Side-chain recognition between a minibinder and an FAA hydrolase family protein

The target was an FAA hydrolase family protein from Bacillales, or possibly one domain of it: MLRLLSMVYGNKAQLGIEREDGQQILVLEEAFRQLQPGTECPTDMLAAIHGGESFLKNAEDVLEQAIAVPDRDFWVQPSEIKRNAPIAKTPKNIMCVGKNYAAHAIELGSDADIPEHPLIFTKPHTSIGGHGQPVHLQQDVSEQVDYEGEVAVIIGREGAKIKREEAWDHVFGVTLLNDLTARDLQSRHKQFFLGKGLDGFSPIGPVIVTDVHEAALAEQRITTKVNEEVRQSAPLTDMIFDIPDLIHIISRGMTLEPGDVIATGTPAGVGKGMTPPQYLQPGDDVSIHLPLIGTLENKMID

The starting design was a 77-residue minibinder: MTQEQRFEFYEFQDAVYAVKIFKKRLAYGDAGDYERAPLERRTAHQQPAIVTLLAEFEAKFPEAPAVIAEFKRLRDL

In silico complex, binder last:
Amino acid sequence: MLRLLSMVYGNKAQLGIEREDGQQILVLEEAFRQLQPGTECPTDMLAAIHGGESFLKNAEDVLEQAIAVPDRDFWVQPSEIKRNAPIAKTPKNIMCVGKNYAAHAIELGSDADIPEHPLIFTKPHTSIGGHGQPVHLQQDVSEQVDYEGEVAVIIGREGAKIKREEAWDHVFGVTLLNDLTARDLQSRHKQFFLGKGLDGFSPIGPVIVTDVHEAALAEQRITTKVNEEVRQSAPLTDMIFDIPDLIHIISRGMTLEPGDVIATGTPAGVGKGMTPPQYLQPGDDVSIHLPLIGTLENKMID
Amino acid sequence: MTQEQRFEFYEFQDAVYAVKIFKKRLAYGDAGDYERAPLERRTAHQQPAIVTLLAEFEAKFPEAPAVIAEFKRLRDL
């Protein structure tokens, strides 16, 4: 299991590996250069994902070697890096699942709004942002911007007509995503693309966690805070369509490609569902947490 | 309802409706999209949670009889 990230360090965009305690970052290219000089290091996350099992094995081997030499200069502190989105440009628009938690469907309408089949929409790659980066609310476009904390699945192996029993074989890893939404645009245009697709409205990160399987996610609870107030809290087992369902259904007529992202839905507690509705304002800090992954955090600005 | 009561209510709603949806699919045999064994396993996992969540809510919030009544209404749907 690796905690992969995209970062800027030494004025260079490159890959890192976060230690499990979150206190150290391995500068991956430098570690390969010092410890395995015959092995090429991928230059970005999409190249790493295309490397598949070979990359994962090489990265695990070099990490193990690096742990044995803790004083080397390829170990850096989290404060010395800037985190980018793990994948800056996805092969497809981010595929997103709406109303995948019953209480969320009900808070926006009634139990009649719980979908019998996955509700799929998309967010464009230009909406992607990284952990710790500010998000412009674009209040000239909408004053009804809302948060949606989600687990996102990263595809690692190409496939179509993927059976449920094979679904996890196609997963590279998991991360967090904030499915930011301009609620007035979402409602006005009926198709969600304009309300979901504003620049910066898909924060992703802080890492991709690899080698994840169903049992590890079954124990997880996703939480979202706005400032210090908990707004969302739910076990991932409450999803109506689980990750194998989503991969199976989406891939029936569509080829999934390495680097494709599937955002799995958000639980109840969005700002629109509150009485009165509470939308994000400049200065708000939104954090999304899953113990397995860590915390995705972004500040809202004008 | 307090914020803590609201989150416990949301989790109860999620569990109750998940079981309802899974049992409906098991009864009608939704071909091609879902497998029976995963649905049976998820149903068996969620049903004890419904009992536990209601019992825990009653123990924590005996002063909220209207909310407890709503939990019981949802359970019985």

All structures and binding effects described here were computed, not observed experimentally.

The binder's first helix ran from the target strand around Val230, past Ala102, Ala103 and Asp238, to the loop bearing Ile240 and Phe241. Its second helix faced a charged target surface that included Arg164, Glu165, Asp242, Asp245 and Arg252. Each variant was made from, and compared with, the best design so far, called the parent.

1. D14K reversed the charge of binder Asp14, which hydrogen-bonded to the backbone of target Ala102 and Ala103 and lay against Asp238. The edit seemed to diminish predicted affinity greatly. No reliable complex emerged, suggesting that any attraction to Asp238 could not make up for losing a short hydrogen-bond acceptor.

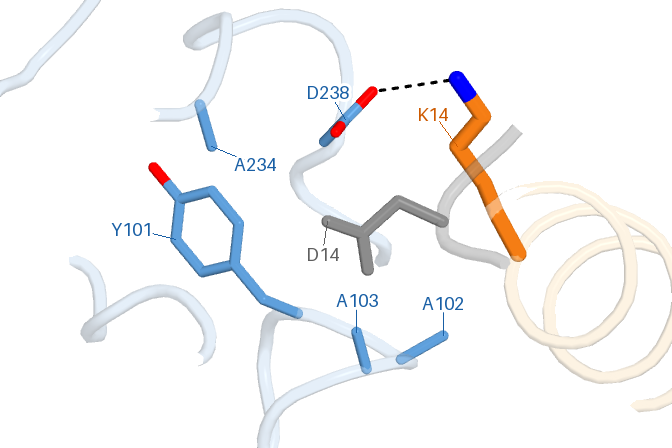
D14K is shown with the old side chain in gray, the new in orange, and target residues including Ala102, Ala103 and Asp238 in blue. Here and below, any dashes link polar atoms that lie close in one sampled model; some don't hold up in repeat predictions, and the text doesn't count them.

2. A18L enlarged binder Ala18, a first-helix residue with no consistent target contact. For this variant, the computed affinity improved. Leucine rested against target Asp238 and Ile240, probably filling space that a methyl group could not reach. The edit was carried forward.

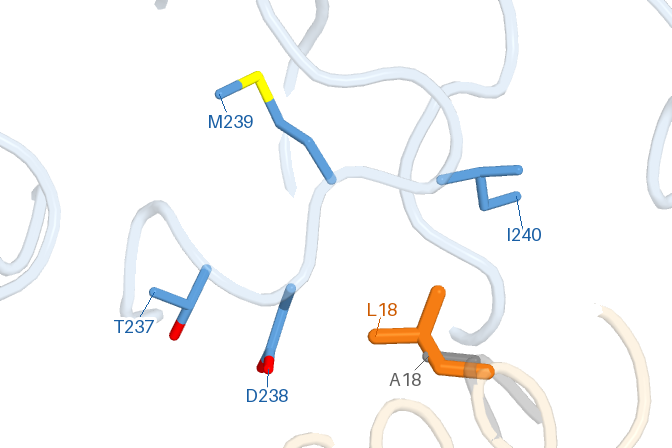
A18L is shown beside target Thr237, Asp238, Met239 and Ile240.

3. D33N neutralized binder Asp33, which formed a salt bridge from the second helix to target Arg252. Compared with the parent, it produced much looser predicted binding. Asparagine hydrogen-bonded to Arg252 and touched target Ile249, while binder Arg25 gained an interaction and Arg42, His45 and Gln46 gave some up. The missing charge, the wider rearrangement or both may have been responsible.

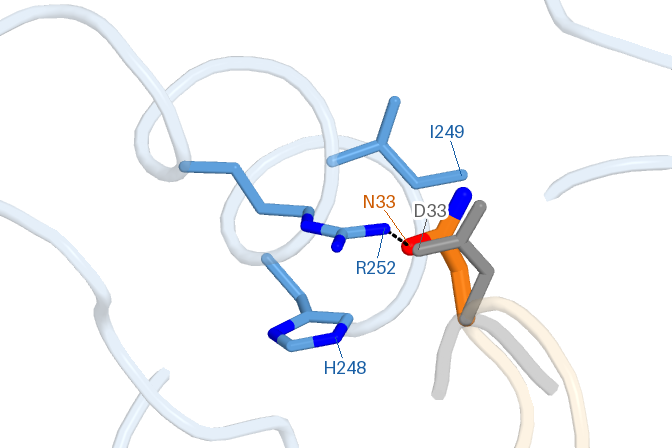
D33N is shown with target His248, Ile249 and Arg252.

4. Y10F removed the hydroxyl from binder Tyr10, which lay against target Ala103 and Ala268. The edit appeared to leave modelled affinity intact, and the parent was retained. Phenylalanine kept the same partners, so the ring probably mattered more than its hydroxyl.

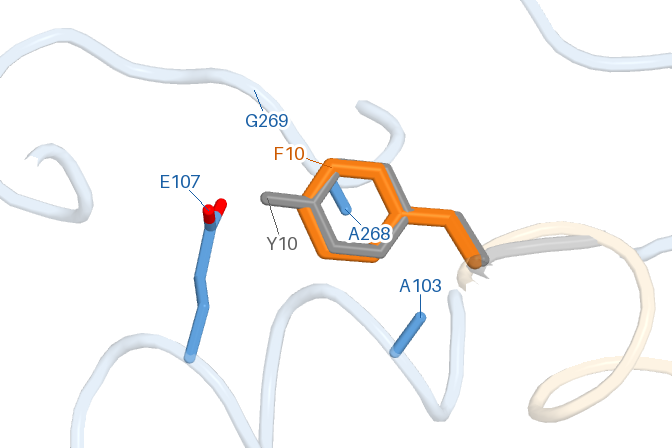
Y10F is shown among target Ala103, Glu107, Ala268 and Gly269.

5. Q13N shortened binder Gln13, which touched target Ala103. For this variant, the predicted affinity declined sharply. The binder could not be placed with confidence. So modest a contact hardly explained the loss, although asparagine's poorer fit to helices may have contributed.

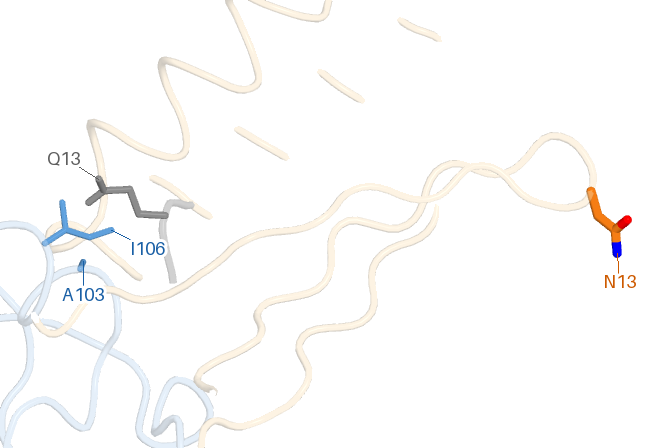
Q13N is overlaid on the parent's pose, near target Ala103 and Ile106.

6. D33I put a branched hydrocarbon in place of binder Asp33, the partner of target Arg252. Relative to the parent, it produced far looser computed binding. The model settled on no dependable arrangement, leaving the cause uncertain, but this edit shared with D33N the loss of a carboxylate.

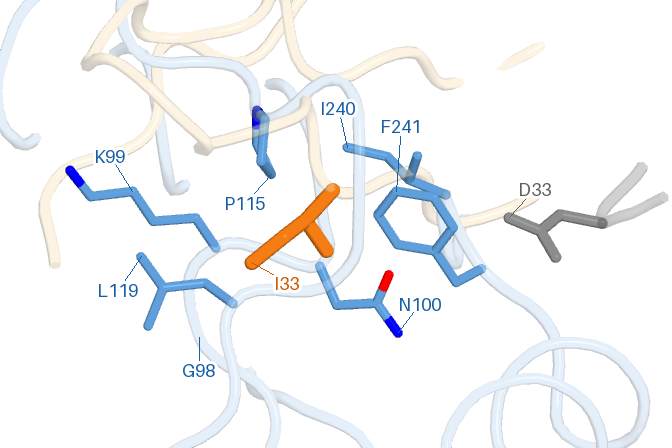
D33I is overlaid on the parent's pose, with target residues including Lys99, Pro115, Ile240 and Phe241.

7. L18W enlarged binder Leu18, which sat against target Asp238 and Ile240. The edit seemed to diminish predicted affinity severely. No trustworthy bound structure resulted. Given the gain from alanine to leucine, the likeliest reading was a space that admitted a medium side chain but not an indole.

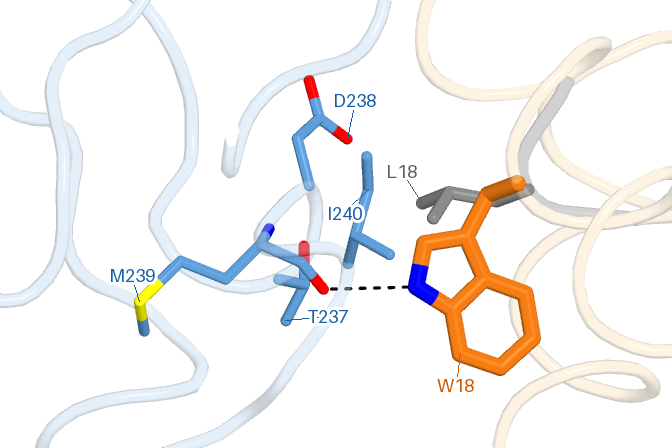
L18W is shown beside target Thr237 through Ile240.

8. Y34R replaced binder Tyr34, which in the parent hydrogen-bonded to target His117 and contacted Phe241, Asp245 and Ile249. The computed affinity held steady, and the edit was not kept. Arginine formed a salt bridge with target Glu165, binder Glu35 no longer crowded that acid, and the bridge from binder Asp33 to target Arg252 disappeared. The electrostatic gains may have offset the lost contacts.

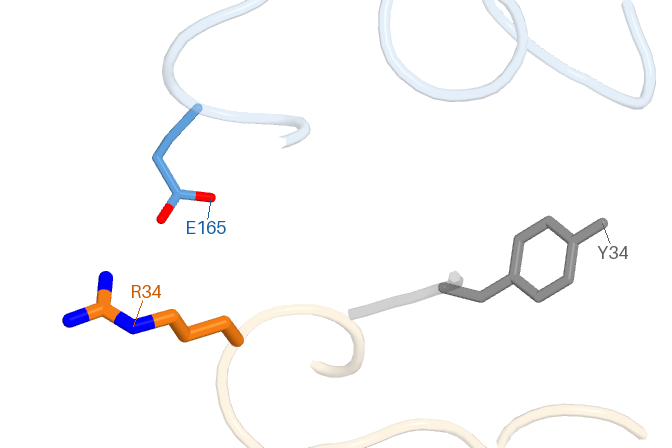
Y34R is shown with target Glu165, the parent superimposed on the variant's pose.

9. Y34K substituted lysine for the same binder tyrosine, with its contacts to target His117, Phe241, Asp245 and Ile249. It produced predicted binding about equivalent to that of the parent, which stayed in place. Lysine also paired with target Glu165, with the same changes at binder Asp33 and Glu35. Either cation could apparently compensate for the ring.

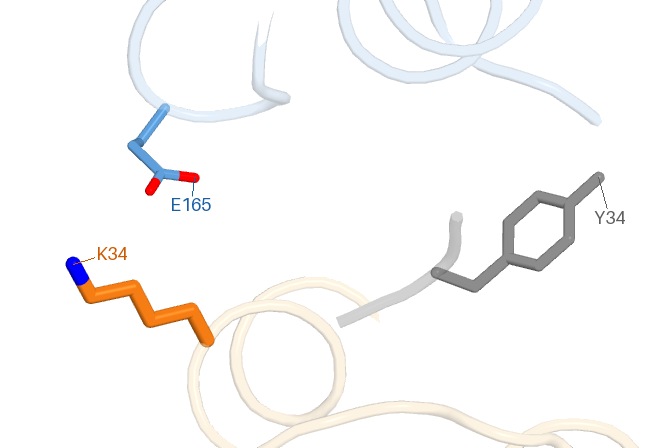
Y34K is shown with target Glu165, the parent superimposed on the variant's pose.

10. D14N made an amide of binder Asp14, which engaged the backbone of target Ala102 and Ala103 close to the like-charged Asp238. The edit seemed to leave predicted affinity unchanged and was not adopted. Asparagine preserved the backbone bonds and also hydrogen-bonded to Asp238. Binder Gln13 reached target Ile106, but binder Gln46 lost its bond to Asp238. Shape and hydrogen bonding thus appeared to matter more than negative charge at position 14.

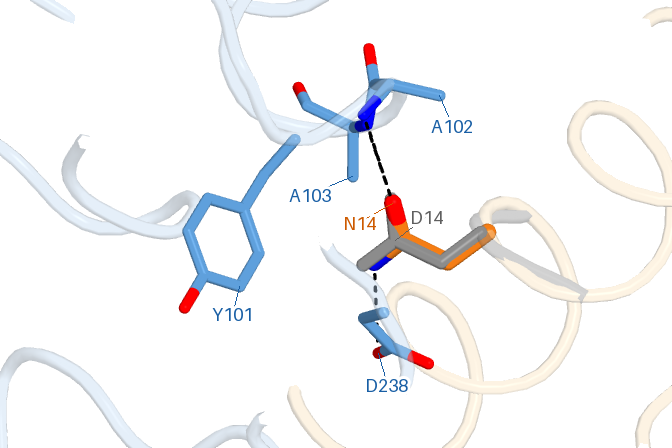
D14N is shown with target Tyr101, Ala102, Ala103 and Asp238.

11. F7L trimmed binder Phe7, which lay along the target strand from Val230 to Ser233. For this variant, the modelled affinity improved. Leucine touched only Val230 and Gln232, and binder His45 lost contact with target Thr237. These contacts did not explain the gain, though leucine may have suited the helix or the available space better. The variant became the parent.

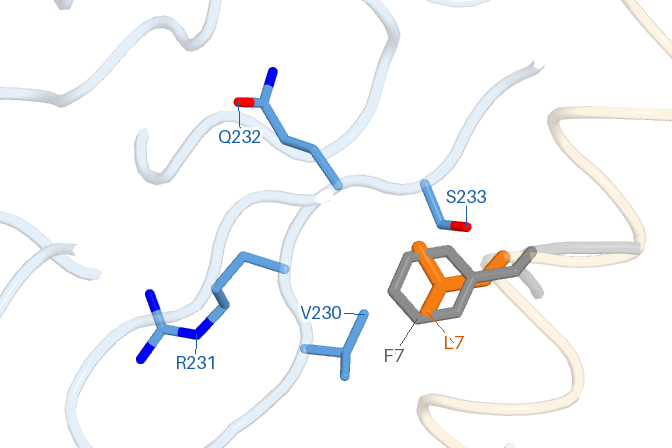
F7L is shown against target Val230, Arg231, Gln232 and Ser233.

12. D33W introduced a large aromatic group at binder Asp33, still paired with target Arg252. Compared with the parent, it produced much looser predicted binding. Tryptophan lay against target Ile249 and Arg252, and binder Gln46 lost its bond to the backbone of target Thr237. Like the amide and the branched chain, the ring was apparently no substitute for aspartate.

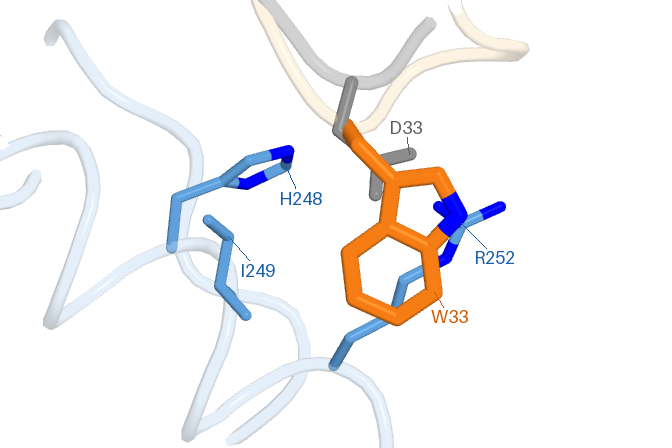
D33W is shown with target His248, Ile249 and Arg252.

13. L7D placed a charge at binder Leu7, which contacted target Val230 and Gln232. The edit appeared to diminish computed affinity. Aspartate only grazed target Val230 and Ser233, although binder Gln3 and His45 gained contacts with target Val230 and Thr237, respectively. The strand probably favored the nonpolar cover that leucine and phenylalanine supplied.

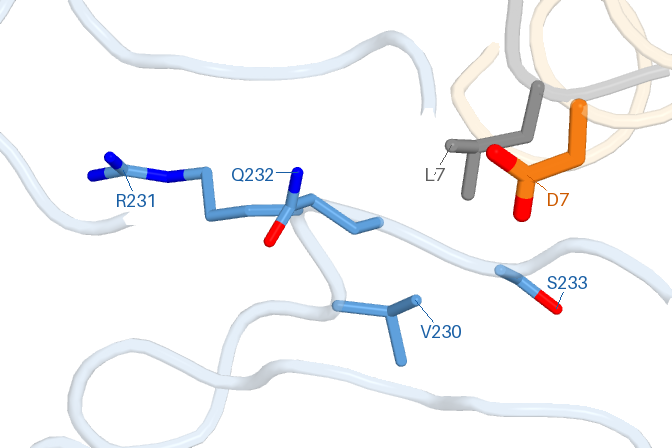
L7D is shown against target Val230 through Ser233.

14. P38K replaced binder Pro38, a second-helix residue resting on target Arg164. For this variant, the predicted affinity improved. Lysine formed salt bridges with target Asp242 and Asp245, despite lying near the positive Arg164. Binder Glu35 paired with Arg164, binder Tyr34 moved from target Phe241 and Asp245 to Arg164 and Glu165, and binder Asp33 lost its bridge to target Arg252. The new ion pairs probably helped, as may the removal of proline from a helix. The edit was carried forward.

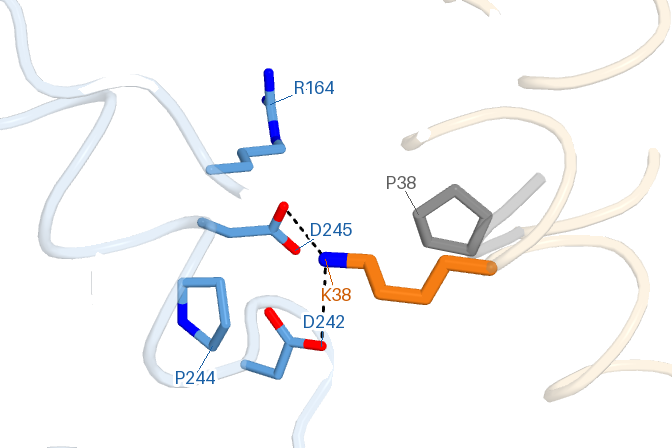
P38K is shown among target Arg164, Asp242, Pro244 and Asp245.

15. D14N was repeated in the new parent, where binder Asp14 still met target Asp238 and the backbone of Ala102 and Ala103. It produced roughly equivalent modelled binding and was again left out. Asparagine kept the backbone bonds and hydrogen-bonded to Asp238, binder Gln13 touched target Ile106, and binder Glu11 no longer crowded Asp238. Easing repulsion here seemed to bring little net benefit.

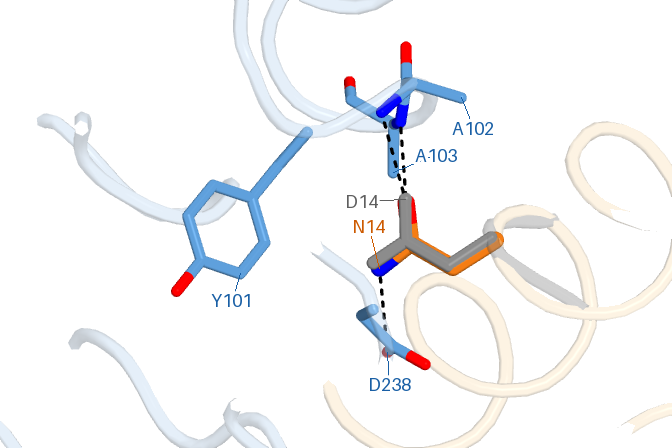
D14N is shown beside target Tyr101, Ala102, Ala103 and Asp238.

16. Q3Y placed a ring at binder Gln3, which hydrogen-bonded to the backbone of target Val230. The edit seemed to leave predicted affinity intact, and the parent stood. Tyrosine bonded instead to the backbone of target Arg231 and leaned on Arg231 and Met274, apparently an even exchange.

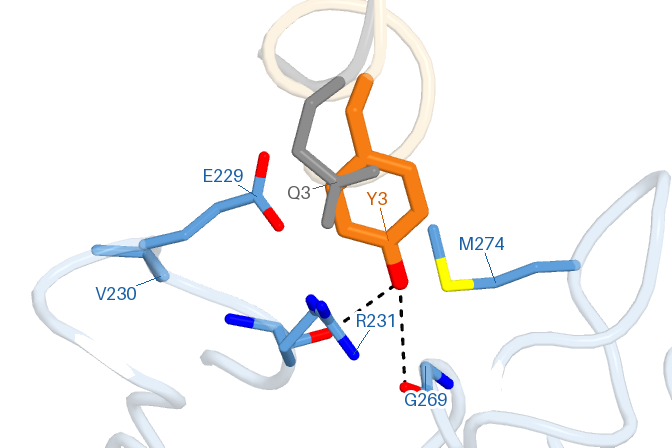
Q3Y is shown with target residues including Val230, Arg231 and Met274.

17. D14F put a phenyl group at binder Asp14, next to target Asp238 and the backbone of Ala102 and Ala103. For this variant, the computed affinity declined steeply. No convincing complex was obtained. Like lysine, phenylalanine was larger and had no side-chain acceptor, which probably explained why neither matched aspartate or asparagine.

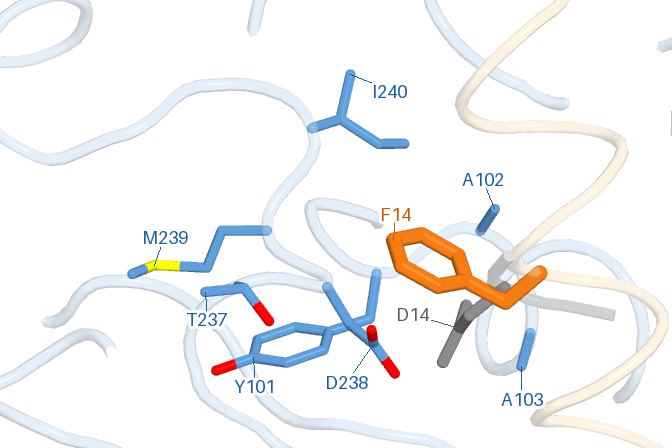
D14F is shown with target residues including Ala102, Ala103, Asp238 and Ile240.

The best design overall was variant 14, which combined F7L, A18L and P38K. Its interface was modelled with confidence, and its predicted binding was far better than that of the starting design.

Its sequence was: MTQEQRLEFYEFQDAVYLVKIFKKRLAYGDAGDYERAKLERRTAHQQPAIVTLLAEFEAKFPEAPAVIAEFKRLRDL

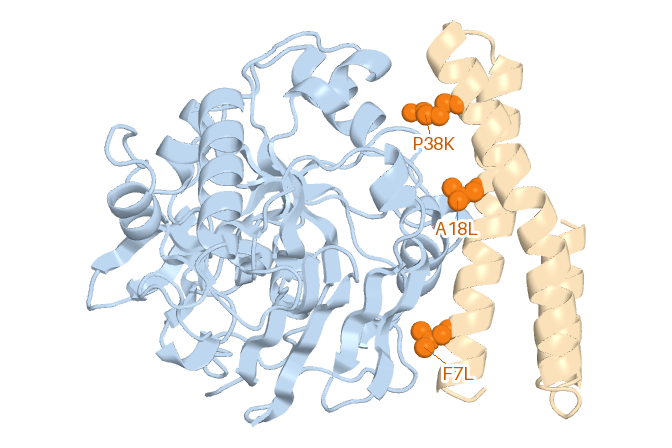
The final complex is shown with the target in pale blue, the binder in pale orange and the side chains that differ from the start as orange spheres.

On the binder's first helix, the predictions favored medium nonpolar side chains: Leu7 against target Val230 and Gln232, and Leu18 against target Asp238 and Ile240. Binder position 14 needed a short acceptor, aspartate or asparagine, for the backbone of target Ala102 and Ala103. Nearby, position 13 preferred glutamine to asparagine, and position 10 accepted tyrosine or phenylalanine. Position 3 tolerated glutamine or tyrosine.

On the second helix, they favored lysine at position 38, facing target Asp242 and Asp245, and allowed tyrosine or a cation at position 34 while Pro38 was present. Aspartate was strongly preferred at position 33. Because its salt bridge vanished in other variants without a net penalty, its role may have included stabilizing the start of that helix. Binder Glu11, Tyr17, Arg42 and Gln46 also contributed contacts, but were never varied.

The predictions disfavored lysine or phenylalanine at binder position 14, tryptophan at 18, aspartate at 7, asparagine at 13 and every tested replacement of Asp33.